A nanobody against a DUF2543 domain-containing protein

This site on a DUF2543 domain-containing protein from Enterobacteriaceae poses a mixed chemical problem. Hydrophobic side chains on helices lie beside charged residues and a tryptophan at the chain's end, so a binder must cover a greasy surface without stranding polar groups. All structures and outcomes here are computed, not measured.

Target sequence: MSNEIPLKFYDIADEYSKESAKPVSEAERDAVAYYFQSLITRLMGNEEISEEAQSEMAKEAGIDATRIDEIAEFLNTW

Starting nanobody: QVQLQESGGGLVQPGGSLRLSCAASGTDAILLSAGWYRQAPGKERELVASIGFGGRTNYAESVEGRFTISRDNVKNTLYLQMNSLKPEDTAMYYCRDRLGDSWGQGTQVTVSS

Numbering is sequential along each chain, with no antibody scheme. Initially, binder Phe53 in CDR2 rests against target Ile40, Leu43, Leu75 and Trp78, while CDR1 and CDR3 also reach that tryptophan. Each variant is built on, and compared with, the best design so far, called the template.

1. Gly52Ser, in CDR2, is predicted to make the nanobody a tighter binder. Glycine only grazes the target's last residues, whereas serine hydrogen-bonds to the backbone of target Asn76 and lies against Thr77 and Trp78. A small polar group seems to suit this backbone, although the pose also shifts and binder Arg56 loses its salt bridge to target Glu73. This becomes the template.

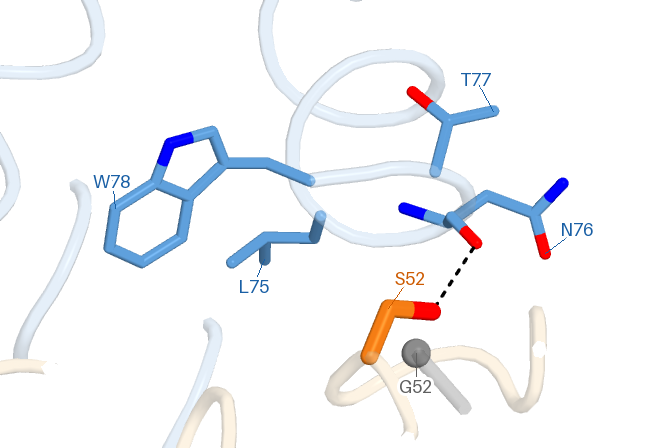
Gly52Ser, with the old residue gray, the new one orange, and target Leu75 through Trp78 blue. Only one of the repeated predictions is pictured each time, with dashes for its possible hydrogen bonds; some don't hold up in repeat predictions, and the text doesn't count them.

2. Phe53Ile, set against the template, computes as about equivalent. The ring touches target Ile40, Leu43 and Met44; isoleucine keeps Ile40 and turns to Leu75 and Trp78, making backbone hydrogen bonds with both. The trade appears even, and the template stays.

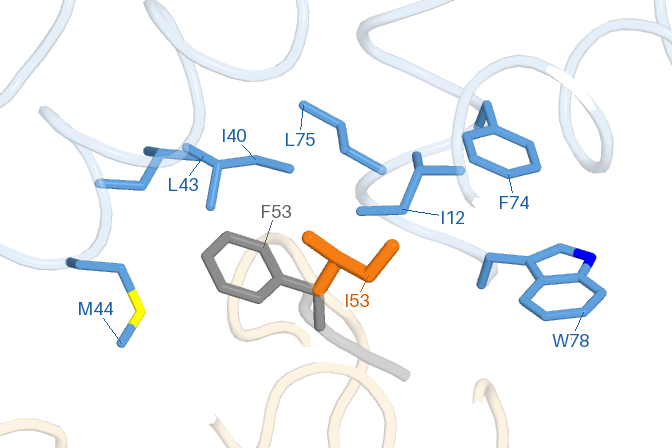
Phe53Ile among target Ile40, Leu43, Met44, Leu75 and Trp78.

3. For the variant with Arg56Asn and Leu99Tyr, predicted binding is far weaker. In the template, Arg56 leans on target Thr77, and Leu99 in CDR3 meets target Asp11, Ile12, Glu15 and Trp78. The variant cannot be placed reliably, so its contacts offer no explanation. Neither substitution is kept.

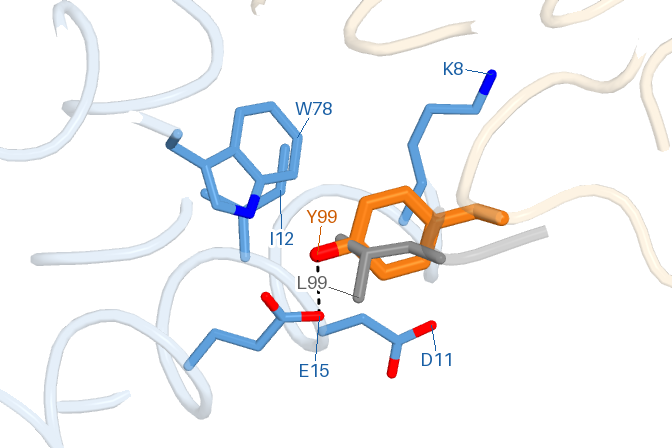
Leu99Tyr beside target Asp11, Ile12, Glu15 and Trp78.

4. After Ala34Gly and Arg98Lys, the modelled interface is much less stable. Lysine touches target Trp78 as arginine does, and binder position 34 has no persistent contact either way, so these contacts do not explain the drop. Glycine might loosen CDR1, but that is conjecture. The template stands.

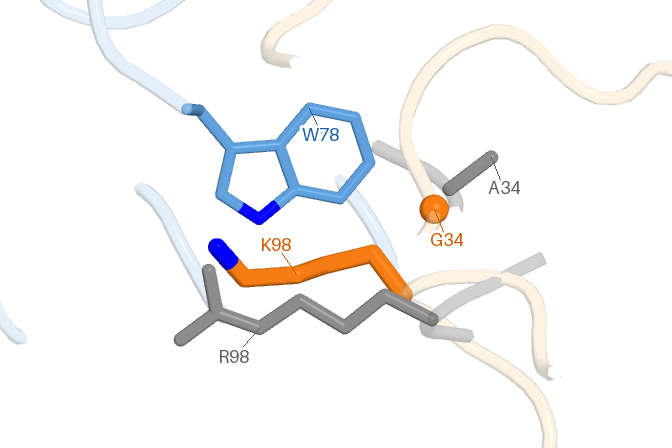
Ala34Gly and Arg98Lys with target Trp78.

5. Ile30Arg with Ser52Leu is expected to give a looser binder. In CDR1, arginine gives up target Lys8 and Ile40, stays against Met44 and bonds to its backbone. Leucine loses serine's hydrogen bond to target Asn76, and the pose shifts. The missing hydroxyl is a plausible cost, though not isolated here. Both substitutions are dropped.

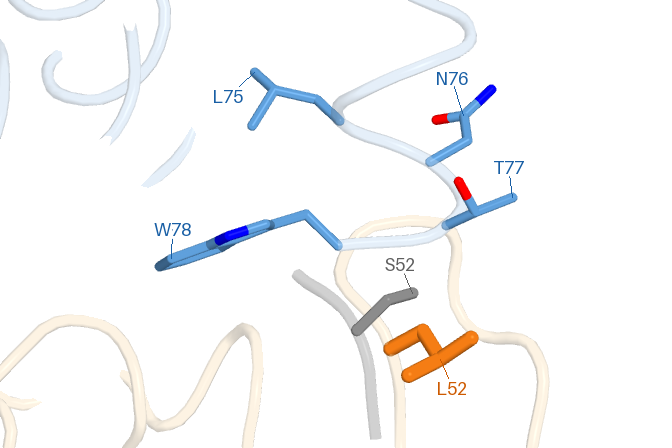
Ser52Leu beside target Leu75 through Trp78.

6. Phe53Ile with Arg98Lys computes as better than the template. Isoleucine again exchanges target Leu43 and Met44 for Leu75 and Trp78, with a backbone hydrogen bond to the latter, while lysine retains the Trp78 contact. Binder Ser52 and framework Asn73 gain hydrogen bonds to the backbones of target Leu75 and Met44, respectively. Since isoleucine alone is neutral, the gain presumably needs lysine, alone or in combination. Both enter the template.

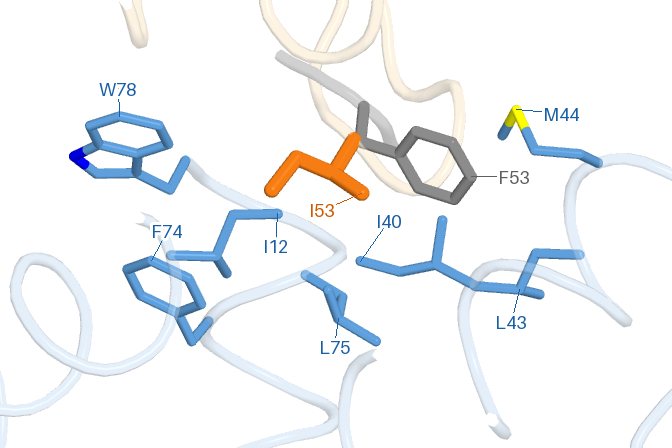
Phe53Ile with target Ile40, Leu43, Met44, Leu75 and Trp78.

7. The Leu32Phe variant has predicted binding on par with the template's. Leucine covers target Ile40 and Met44; the ring keeps Ile40, leaves Met44 and reaches Lys8, Phe9 and Ile12. This patch apparently accepts either hydrophobic side chain, and leucine remains.

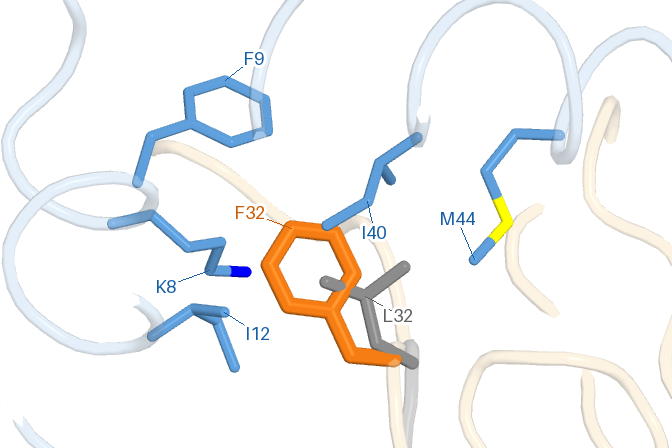
Leu32Phe among target Lys8, Phe9, Ile12, Ile40 and Met44.

8. With Ile53Asp and Lys98Val, the interface is predicted to be far less stable. Template Ile53 sits against target Ile40, Leu75 and Trp78, and binder Lys98 touches that same tryptophan. No trustworthy pose emerges for the variant. Burying a carboxylate there should be costly, but valine may contribute too. Neither is retained.

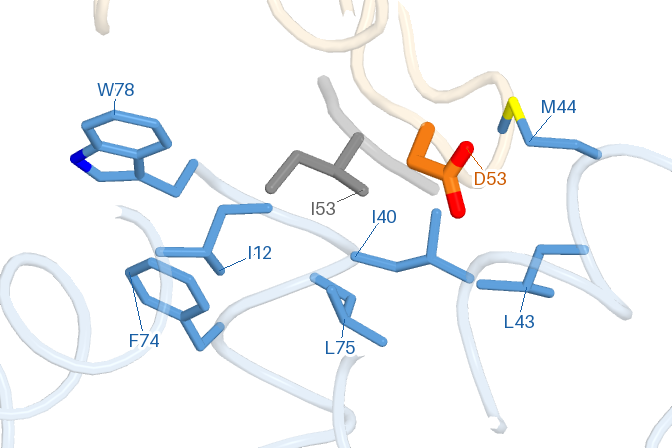
Ile53Asp, overlaid on the template's pose, near target Ile40, Leu75 and Trp78.

9. Ser52Leu with Gly54Met likely loosens binding, according to the prediction. Leucine contacts target Thr77 and Trp78, and methionine reaches target Leu43 and Leu75, but the old residues' hydrogen bonds to the target backbone at Leu75 and Asn76 disappear. Added hydrophobic contact seems a poor replacement for them. The template is unchanged.

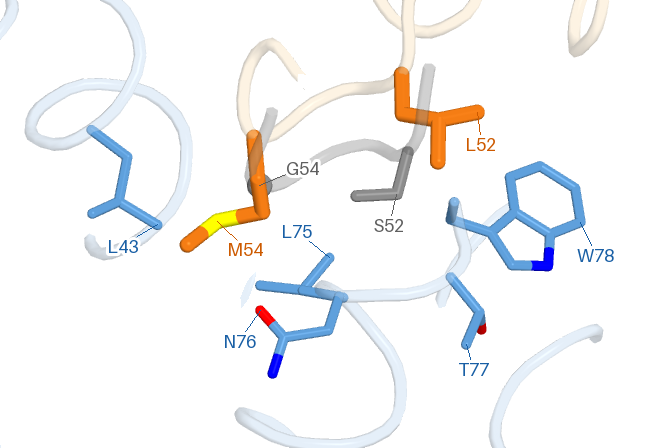
Ser52Leu and Gly54Met beside target Leu43 and Leu75 through Trp78.

10. Ile30Glu with Leu31Ile comes out ahead of the template in the calculation. Glutamate forms a salt bridge with target Lys8, where isoleucine has a backbone hydrogen bond. Binder position 31 makes no lasting contact before or after. The charge pair is the visible change, but an indirect effect of Ile31 on CDR1 is also possible. Both are carried forward.

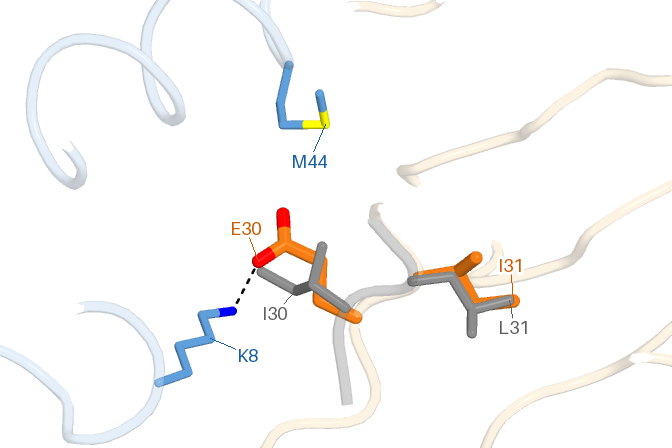
Ile30Glu and Leu31Ile with target Lys8 and Met44.

11. For Ser52Tyr with Leu99Ala, expected binding is far weaker than the template's. Tyrosine lies against target Thr77 and Trp78 but lacks serine's bonds to the backbone. Alanine scarcely reaches the target, whereas leucine covers its Asp11, Ile12 and Trp78. Either loss could matter, and the variant is discarded.

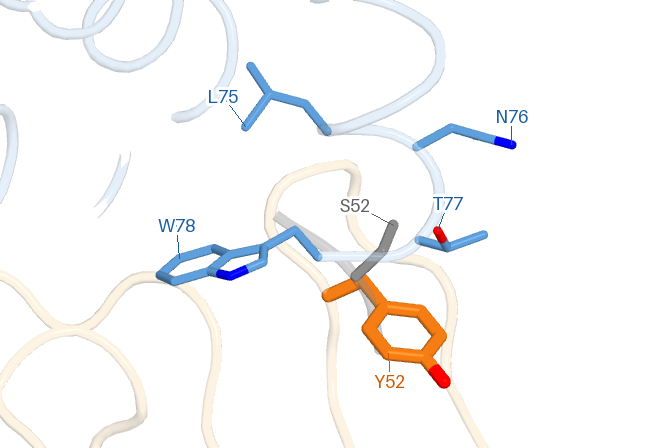
Ser52Tyr beside target Leu75 through Trp78.

12. After Gly54Pro and Arg56Tyr, the computed interface is much less stable. Tyrosine preserves arginine's contact with target Asn76. Proline touches target Leu75 and Asn76, but binder positions 53 and 54 both lose their backbone hydrogen bonds to Leu75. Proline, rigid and lacking an amide hydrogen, is the likelier cause, though untested alone. The template stays.

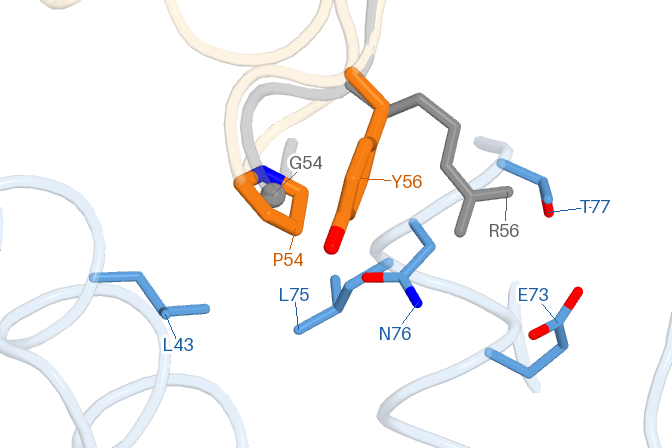
Gly54Pro and Arg56Tyr near target Leu75, Asn76 and Thr77.

13. Glu30Ile with Ser33Phe is predicted to make a far looser binder. The salt bridge to target Lys8 goes. Binder Ser33 rests on target Trp78 and bonds to its backbone, whereas phenylalanine finds no stable contact. Neighbouring Leu32 also leaves target Ile40 and Met44, suggesting that CDR1 no longer seats properly. Neither substitution is kept.

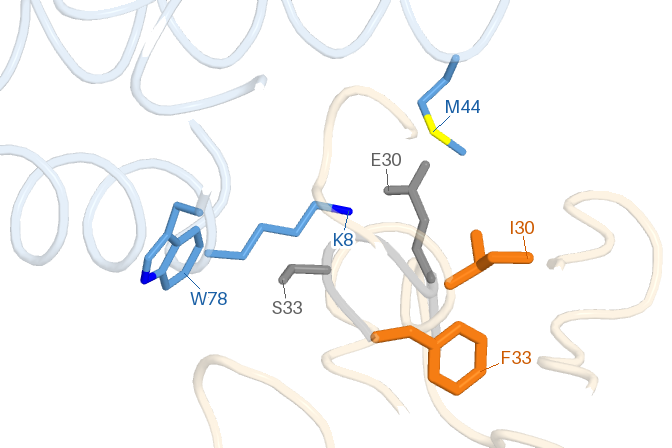
Glu30Ile and Ser33Phe with target Lys8, Met44 and Trp78.

14. Glu30Tyr with Ser33Met computes as far worse than the template. Tyrosine still touches target Lys8 and methionine target Trp78, but the salt bridge and the hydrogen bond are gone. Contact alone apparently cannot replace the polar pairing at one or both positions. The template stands.

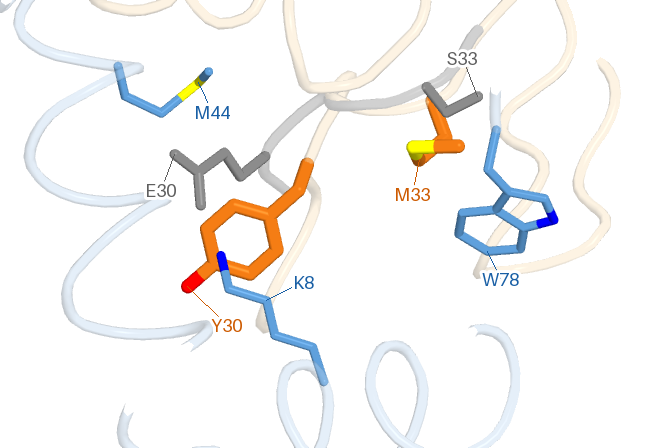
Glu30Tyr and Ser33Met with target Lys8, Met44 and Trp78.

15. The Glu30Thr variant has modelled binding about level with the template's. Threonine only brushes target Lys8, so the salt bridge seems dispensable. That points to binder position 33 for the losses in variants 13 and 14, and cautions against crediting the charge pair in variant 10. Glutamate remains.

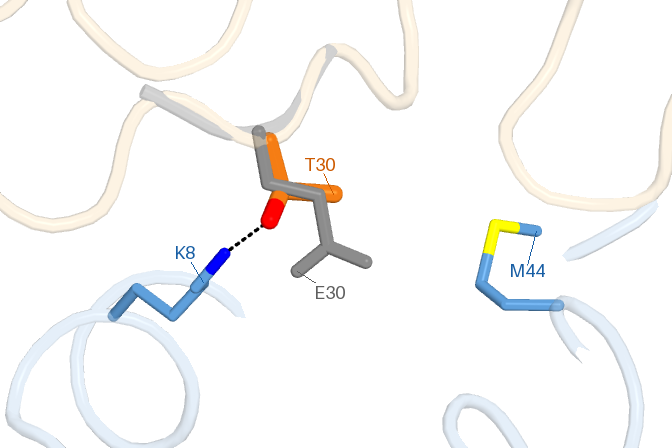
Glu30Thr near target Lys8 and Met44.

16. With Ser33Asn and Ile53Val, the predicted interface is far less stable. Asparagine touches target Trp78 but, although polar, misses serine's hydrogen bond. The shorter valine loses target Ile12 and Ile40, along with the backbone bond to Leu75, and binder Ser52 loses its own bond there. Exact reach may matter at either position. Both substitutions are dropped.

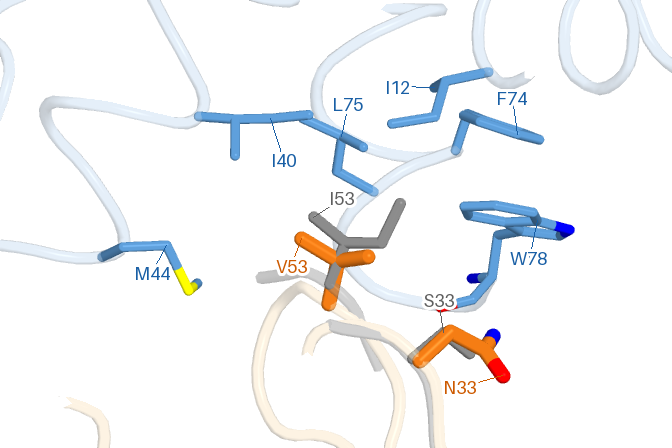
Ser33Asn and Ile53Val among target Ile12, Ile40, Leu75 and Trp78.

The best design is variant 10, carrying Ile30Glu, Leu31Ile, Gly52Ser, Phe53Ile and Arg98Lys. It is predicted to bind far better than the starting nanobody, with moderate confidence in the modelled interface.

Final sequence: QVQLQESGGGLVQPGGSLRLSCAASGTDAEILSAGWYRQAPGKERELVASISIGGRTNYAESVEGRFTISRDNVKNTLYLQMNSLKPEDTAMYYCRDKLGDSWGQGTQVTVSS

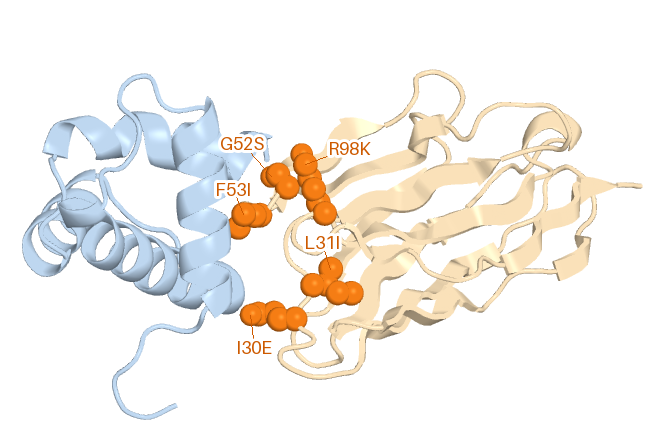
The final complex, with the target pale blue, the binder pale orange, and side chains that differ from the start as orange spheres.

The predictions favor a binder that hydrogen-bonds to the target backbone from Leu75 to Trp78 and surrounds those bonds with hydrophobic contact. On the binder, that means small hydroxyl side chains at Ser33 and Ser52, and a backbone free to pair at Ile53 and Gly54. Binder Ile53 and Leu32 cover the patch around target Ile40, where phenylalanine does about as well in single substitutions, while binder Lys98 and Leu99 flank target Trp78. Binder position 30 accepts glutamate or threonine.

The predictions argue against larger residues at binder positions 33 and 52, proline or methionine at 54, charge or a shorter side chain at 53, glycine at 34, and alanine or tyrosine at 99. Each of these warnings is an inference from paired substitutions, best supported at the two serines, where several different variants agree.